The target, a MORN repeat variant from Lishizhenia: MKHLKFLTAVLLSTTLVACGSSDEKKENKTEEQSIDLASLPLKDTTDNNIYQEWYEGHKQIKIKGGLDKDGKRHGVWKFYDVDGKDRSITTYKNGLRHGHTVVYYPNGMLNYKGEYDNDSTVGEWKFYMPDGSISKIVNYDEEK

The starting binder, a nanobody: EVQLVESGGGLVQAGGSLRLSCVASGIDLSKRLLAWYRQPPGNERDWVATIYKGLPSYADSVKGRFTVSRDNAKNTLYLQMNSLEPEDTATYYCWDLENDIWGQGTLVTVSS

The two are predicted to dock like this:
């Protein structure tokens, strides 16, 4: 369970009169403008209610998507591999998968796609080989 | 500079239709994940519709009434809104997920 929430990332800015061009200057000026990426929170929610999460080191986005009024995933969500390639795009409704999902192999080719109805697999799901050929098709006929 | 510009909003009677456009400059929309959001007066922005590689998705409140589409030659995202209801009154925004860039919005007012 999460006990700590960083709902806002506060950019700590210290304005010291600095000669930031010298690469050998020690003392105040170097410290003023340094931002340690490792110290930034890995999870953040923007002012427009978009959730963001980074891989360790804060150099590559891992997950991005919108939230509903209760803070649950809602709308389109995109997940990235550590190298920045697309991993998956999935639609959520109030915290549950609902709508299309598309998942990729690490090589960027489509792995599978289908649809959820509140976390339940529904409709036609297509699975692919890494070379792009269809591996199988499964139809999860569900009554609604 | 990357910009998204919405247009096509206005005042419309309940039951009417509007078509919104989001024109992009500085980026190629053909490979972008784009979404329509709306912000009703005094409320948070709320997801409306997404299109990704030809696959549209819709919030339940607009499904069957709204259609999202994209014209890659015009670098434009569209939202066709039919059977409008007063609850659809909002400022409508397009959002580029990759760059976290929003347009400035277009106001839709649906009168009863």
């Amino acid at each position: 369970m999460k006990h700590l929430k960083f709902l806002t990332a506060v950019l700590l800015s210290t304005t010291l009169v600095a000669c930031g061009s010298s690469d050998e200057k020690k003392e105040n000026k170097t410290e003023e403008q340094s931002i340690d990426l490792a110290s930034l929170p890995l999870k953040d929610t923007t002012d427009n209610n978009i959730y963001q999460e980074w891989y360790e080191g804060h150099k590559q986005i891992k997950i991005k998507g919108g939230l509903d009024k209760d803070g649950k995933r809602h709308g389109v969500w995109k997940f990235y591999d550590v190298d920045g390639k697309d991993r998956s795009i999935t639609t959520y409704k109030n915290g549950l998968r609902h709508g299309h999902t598309v998942v990729y192999y690490p090589n960027g080719m489509l792995n599978y796609k289908g649809e959820y109805d509140n976390d339940s697999t529904v409709g036609e799901w297509k699975f692919y080989m890494p070379d792009g050929s269809i591996s199988k098709i499964v139809n999860y006929d569900e009554e609604k | 500079e990357v910009q998204l510009v919405e247009s096509g909003g206005g005042l419309v009677q309940a039951g009417g239709s509007l078509r919104l456009s989001c024109v992009a400059s500085g980026i190629d929309l053909s490979k972008r994940l784009l979404a329509w959001y709306r912000q009703p007066p005094g409320n948070e922005r709320d997801w409306v519709a997404t299109i990704y590689k030809g696959l549209p998705s819709y919030a339940d409140s607009v499904k069957g009434r709204f259609t999202v589409s994209r014209d890659n030659a015009k670098n434009t995202l569209y939202l066709q809104m039919n059977s409008l209801e007063p609850e659809d009154t909002a400022t409508y925004y397009c959002w580029d997920l990759e760059n976290d860039i929003w347009g400035q919005g277009t106001l839709v007012t649906v009168s009863s």

The site lies mostly on the target's strands, where hydrophobic Val76 and Ile89 sit among Lys64, Lys78, Asp86, Thr91 and His100. The binder's CDR1 rests Leu33 on the hydrophobic patch, CDR2 runs past target Asp86, Thr91 and His100, and CDR3 meets target Lys64 and Lys78. Numbering is sequential along each chain and follows no antibody scheme.

All structures and binding effects here are computed, not measured. Each design is built on the best so far, called the template, and compared with it.

Does L33I/L97V weaken or strengthen the binder's grip? It is predicted to weaken it greatly. In the template, CDR1 Leu33 packs against target Val76, Lys78 and Ile89, and CDR3 Leu97 against target Lys64 and Lys78. Both replacements branch closer to the backbone and may fit poorly, but the design cannot be placed reliably on the target, so its contacts are unknown.

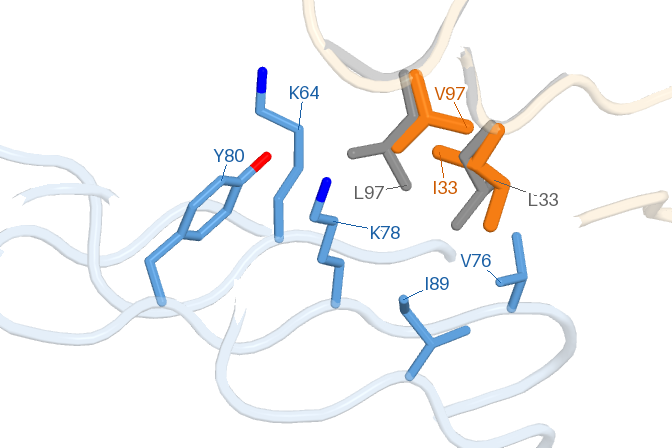
L33I/L97V laid onto the template's pose, with old side chains gray, new ones orange, and target Lys64, Val76, Lys78 and Ile89 blue. Only one of the repeated predictions is pictured each time, with dashes for its possible hydrogen bonds; only those that persist from model to model count as bonds in the text.

Is G54D/L55F/L97Q positive, negative or null for affinity? Positive, by prediction, and this design becomes the template. In CDR2, position 54 makes no lasting contact either way, while Phe55 lies against target Val102 and Lys113, where leucine met His100. In CDR3, Gln97 gives up packing on target Lys78 but adds a hydrogen bond to the backbone of Lys64. Either the broad ring or the polar amide could explain the gain.

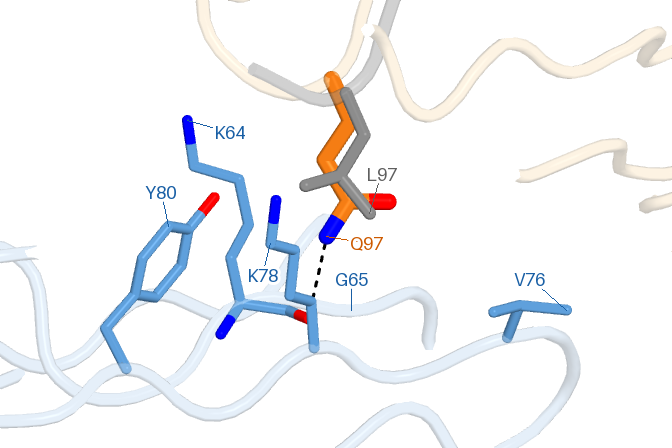
L97Q beside target Lys64, Val76 and Lys78.

Is Y52W/P56R/S57K worth making? Probably not, since binding is predicted to fall sharply. Trp52 still packs against the target but lacks tyrosine's hydrogen bond to target Asp86. Arg56 loses the backbone bond to target His100, and Lys57 leans on that histidine instead of bonding to target Thr91. Binder Phe55 also loses its packing, so the bulkier side chains may unsettle CDR2 as a whole.

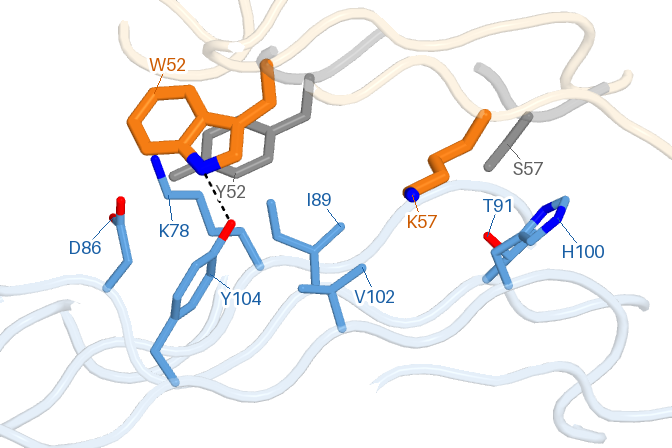
Y52W and S57K near target Asp86, Ile89, Thr91 and His100.

Would T50Q/K53R/S57A loosen or tighten the hold on the target? The modelled hold is much looser. Gln50 keeps threonine's contact with target Val76, and Arg53 stays peripheral, like the lysine it replaces. Ala57 has no hydroxyl to bond with target Thr91, and in CDR3, Glu98 loses its salt bridge to target Lys78. No single substitution can be blamed.

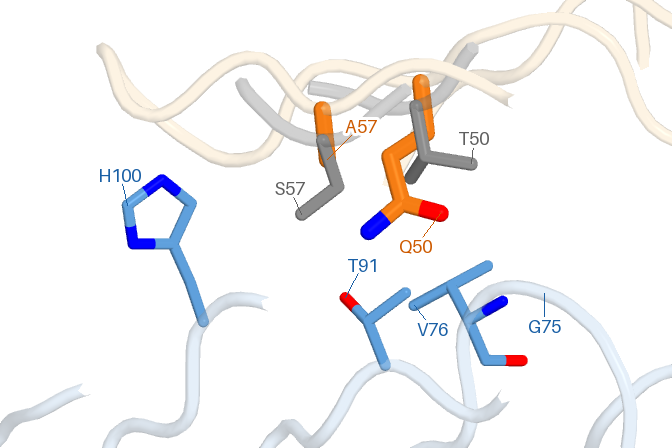
T50Q and S57A with target Val76, Thr91 and His100.

How does T50S/D100T rate for affinity: positive, negative or null? Negative, the prediction says. Ser50 still touches target Val76, and CDR3 Thr100 forms a hydrogen bond to target Lys64, which the aspartate only grazed. However, binder Trp95 stops packing on that lysine. The new bond may not repay the lost packing and the methyl group removed at position 50.

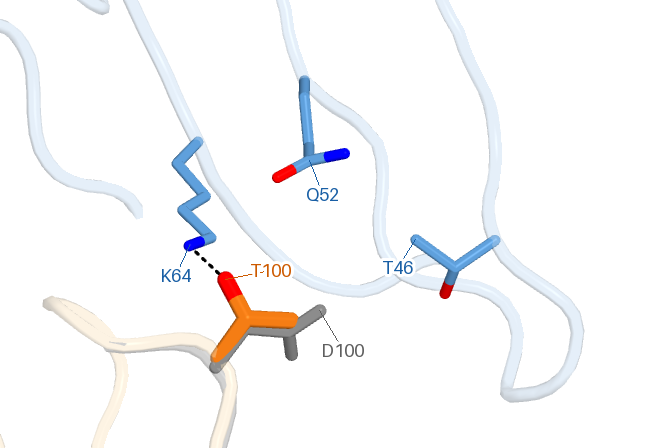
D100T near target Thr46, Gln52 and Lys64.

Is there anything to gain from T50M/K53V/Q97L? Not for binding, where essentially no change is expected, so the template stays. Met50 keeps the contact with target Val76, and Val53 gives up only a glancing touch on target Tyr104. Leu97 trades glutamine's extra bond to the target backbone for packing on Lys78. Binder Leu33 and Trp95 lose some packing, and these exchanges may roughly cancel.

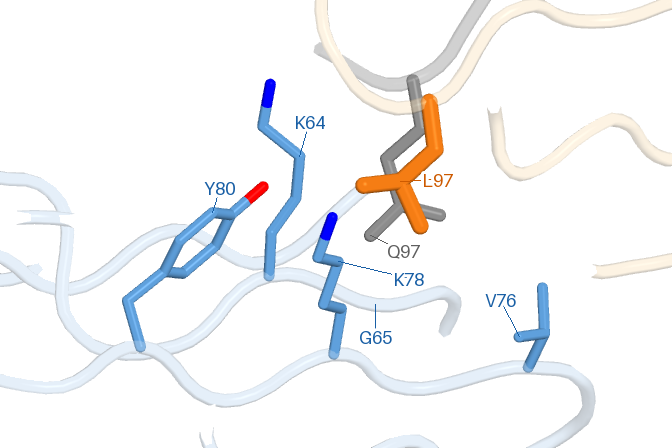
Q97L beside target Lys64, Val76 and Lys78.

Does Q97W/E98R make the grip weaker or stronger? Far weaker, as computed. Trp97 spreads across target Lys64, Gly65, Val76, Trp77 and Lys78 and bonds to Tyr80, covering much more than glutamine does. Arg98, however, reverses the charge that paired with target Lys78, and the salt bridge disappears. A positive side chain plausibly suits this lysine-bearing edge poorly, though the bulky tryptophan may share the blame.

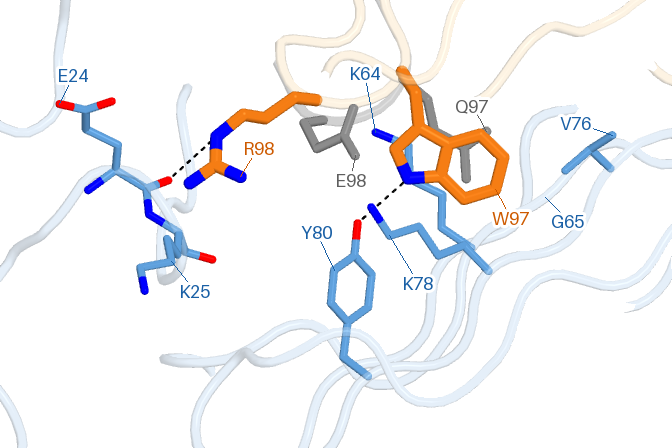
Q97W/E98R among target Lys64, Val76, Lys78 and Tyr80.

Should L33Y/T50V count as positive, negative or null for affinity? Strongly negative, by prediction. The template's Leu33 and Thr50 both rest on target Val76, with the leucine also reaching Lys78 and Ile89. Tyrosine may be too large for that space, and valine removes a hydroxyl, but no dependable pose emerges to test either idea.

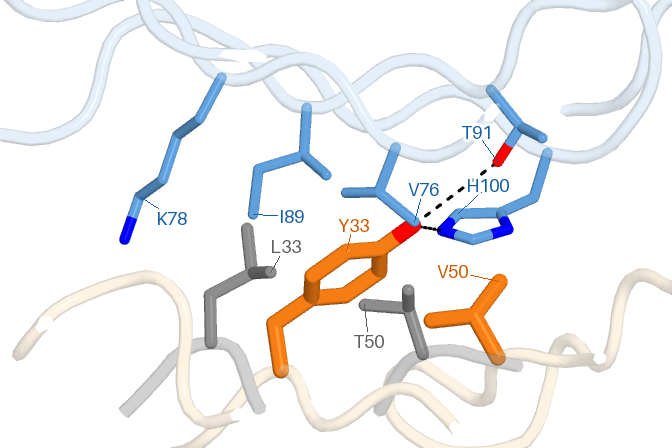
L33Y/T50V with target Val76, Lys78 and Ile89.

Would S57Q/E98D be worthwhile? Probably, yes: a gain in binding is predicted, and both substitutions enter the template. Gln57 keeps serine's hydrogen bond to target Thr91, packs on Val76, and reaches both the side chain and backbone of His100. The shorter Asp98 retains the salt bridge to target Lys78 and bonds to Tyr80, although it sits near the like charge of Asp86. The added hydrogen bonds may outweigh packing lost by binder Phe55 and Gln97.

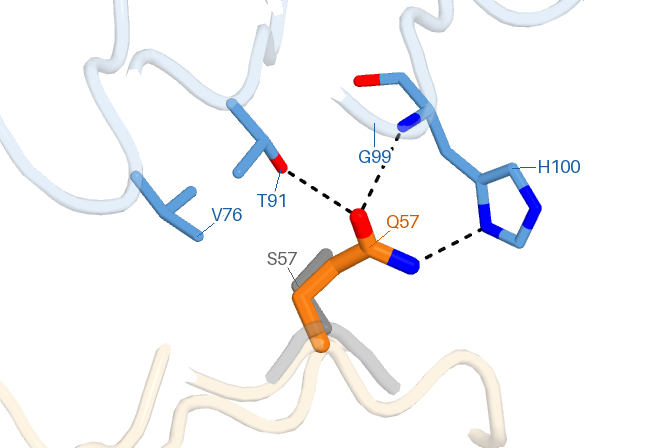
S57Q beside target Val76, Thr91 and His100.

Does P56I/Q57D weaken or strengthen binding? It is predicted to strengthen it, and this design takes over as the template. Ile56 makes a backbone hydrogen bond to target His100, where proline no longer had a stable contact. Asp57 preserves glutamine's bonds to target Thr91 and His100 and packs on Gly99. Binder Leu33, Tyr52 and Phe55 all gain packing, which suggests that the loops settle more closely onto the strands.

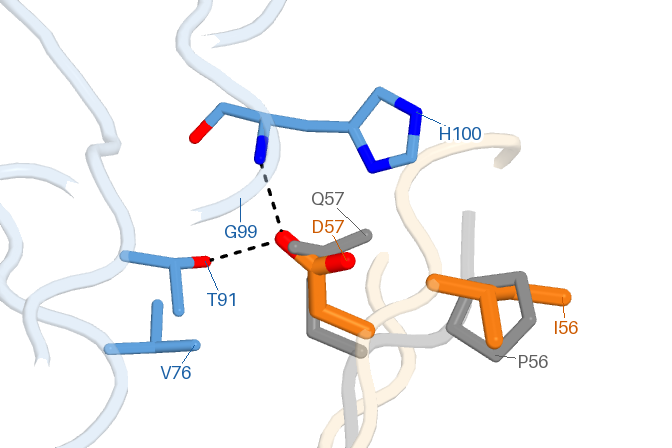
P56I/Q57D alongside target Thr91, Gly99 and His100.

For affinity, is T50R/I56Q positive, negative or null? The computed effect is strongly negative. In the template, Thr50 touches target Val76 and Ile56 bonds to target His100. The binder now adopts a different pose, with Arg50 meeting target Tyr105, Asn111, Phe127 and Tyr128, and Gln56 brushing target Lys136. A long, charged arginine may be hard to accommodate over the original hydrophobic patch.

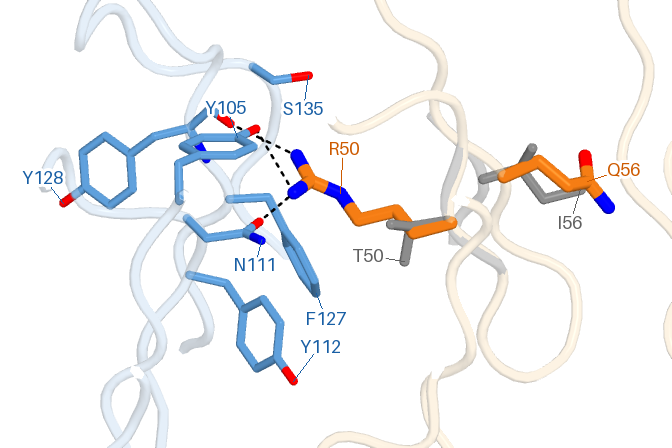
T50R/I56Q near target Tyr105, Asn111, Phe127 and Tyr128, with the template laid onto this design's pose.

Is L33A/F55T/D100L worth adopting? Probably not, as a large drop in binding is predicted. The template's Leu33 and Phe55 together cover target Val76 and Ile89, with the ring extending to His100 and Val102, while binder Asp100 is marginal. Shrinking both hydrophobic side chains probably strips away that cover, though the design's placement is too uncertain to show it.

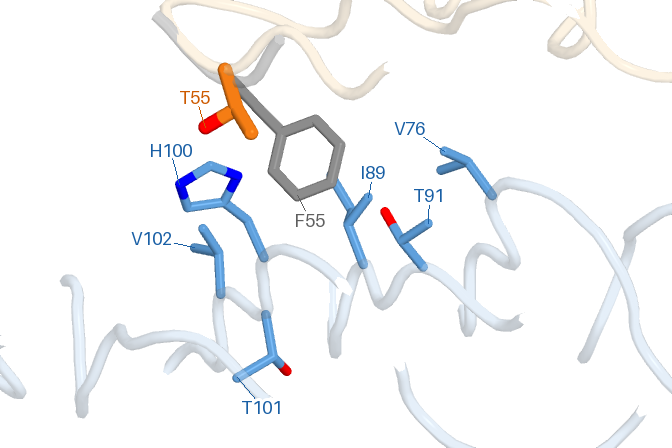
F55T laid onto the template's pose, with target Val76, Ile89, His100 and Val102.

Will Y52I/D57V/D98V loosen or tighten the grip? It is expected to loosen it greatly. Ile52 packs on target Val76 and Ile89 but cannot make tyrosine's bond to Asp86. Val57 touches target His100 without aspartate's hydrogen bonds, and Val98 loses the links to target Lys78 and Tyr80. Hydrophobic replacements seem to leave too many of the target's polar groups without partners at once.

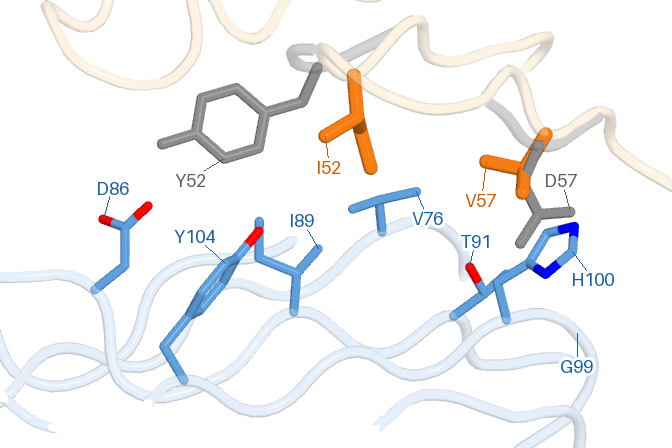
Y52I and D57V with target Asp86, Ile89, Thr91 and His100.

Is the effect of F55S/D57S on affinity positive, negative or null? Negative, as modelled. Ser55 merely brushes target His100, whereas phenylalanine packs there and on Val76, Ile89 and Val102. Ser57 keeps a bond to target Thr91 but loses those to His100. Either loss in CDR2 could account for the decline.

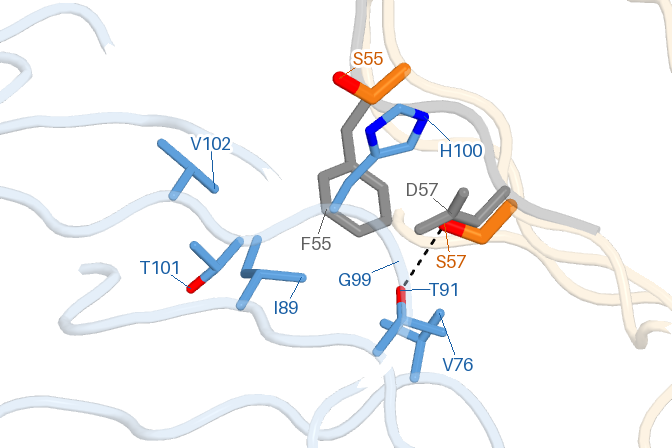
F55S/D57S near target Val76, Thr91, His100 and Val102.

Does D54S/D57S/Q97N pay off? Not in binding, which is expected to stay about level, and the template is kept. Binder position 54 has little contact to lose, and Ser57 again bonds only to target Thr91. Asn97 keeps its backbone bond to target Lys64 and swaps glutamine's other bonds for one to Tyr80. Target Lys78 loses binder Asp98 but gains binder Tyr52. Serine at 57 thus appears tolerable, which points to F55S as the likelier cost in the previous design.

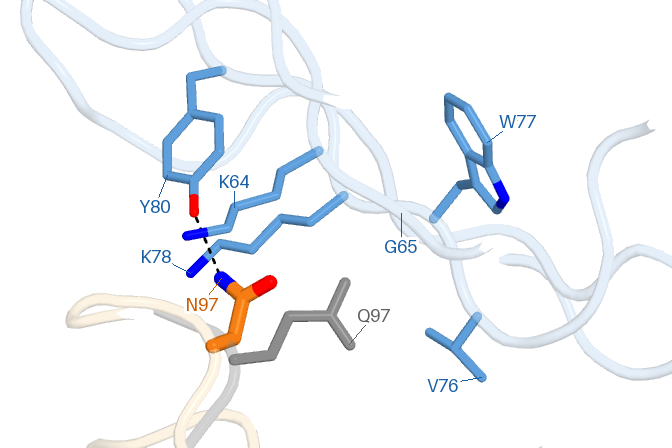
Q97N beside target Lys64, Val76 and Tyr80.

Does D57A/D98E/N99L weaken or strengthen the hold? Neither: predicted binding is essentially unchanged, and the template stands. Ala57 loses the bonds to target Thr91 and His100, Glu98 loses those to target Lys78 and Tyr80, and position 99 hardly engages either way. Binder Tyr52 again picks up target Lys78, which may compensate, but the contacts do not fully explain why so much loss costs so little.

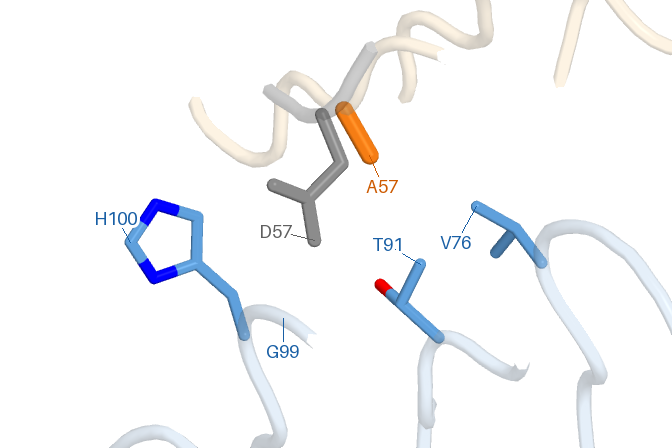
D57A with target Val76, Thr91 and His100.

How would F55S/I56P/D57S rate for affinity: positive, negative or null? The prediction is negative. Ser55 leaves the hydrophobic patch that phenylalanine covers, Pro56 loses the backbone bond to target His100, and Ser57 retains only the bond to target Thr91. The decline echoes that of F55S/D57S, again suggesting that the ring matters.

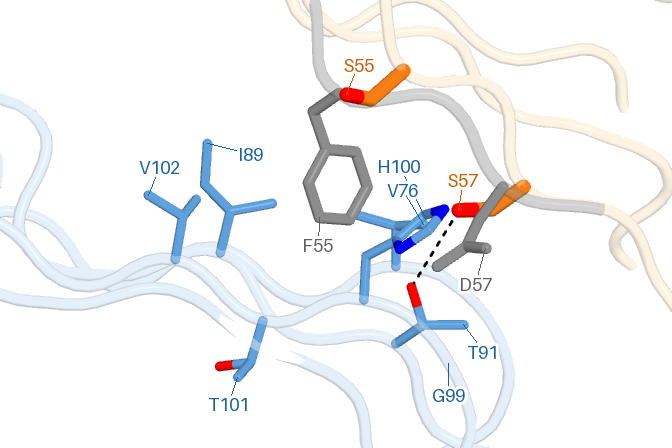
F55S and D57S among target Val76, Ile89, Thr91 and His100.

The best design overall carries G54D/L55F/P56I/S57D/L97Q/E98D. Its interface is modelled with confidence, and it is predicted to bind far better than the starting nanobody.

Its sequence: EVQLVESGGGLVQAGGSLRLSCVASGIDLSKRLLAWYRQPPGNERDWVATIYKDFIDYADSVKGRFTVSRDNAKNTLYLQMNSLEPEDTATYYCWDQDNDIWGQGTLVTVSS

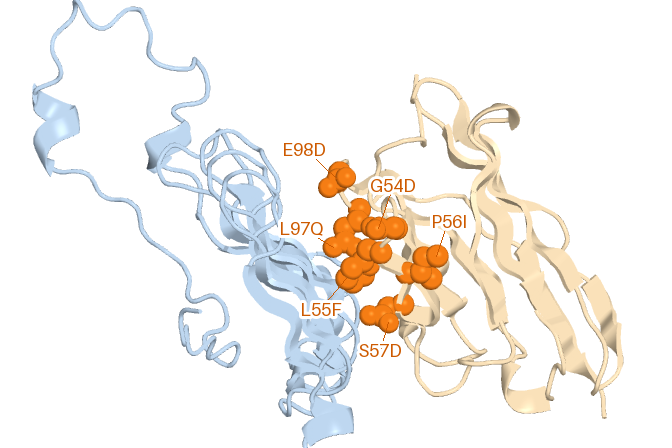
The whole final complex, with the target pale blue, the binder pale orange, and side chains that differ from the start as orange spheres.

The predictions favor a binder that covers target Val76 and Ile89 with hydrophobic side chains and meets the surrounding residues with polar ones. Binder Leu33 and Phe55 supply that cover, helped by Thr50, while Tyr52 combines packing with a hydroxyl for target Asp86. Binder Trp47, Trp95 and Trp102 add packing, and Asp60 pairs with target Lys93, though none of these four is tested by substitution.

Along target Thr91 and His100, the favored arrangement is a backbone bond from binder Ile56 with a hydrogen-bonding aspartate at 57, although serine or alanine there can pass alongside other changes. In CDR3, the predictions favor a medium-sized residue at 97 that keeps the backbone bond to target Lys64, and an acidic one at 98 near target Lys78.

The changes to avoid, all inferred from combined substitutions, are replacing binder Leu33 or Tyr52, shrinking Phe55 to a small polar residue, putting positive charge at binder positions 50, 56, 57 or 98, and turning several polar contacts hydrophobic at once.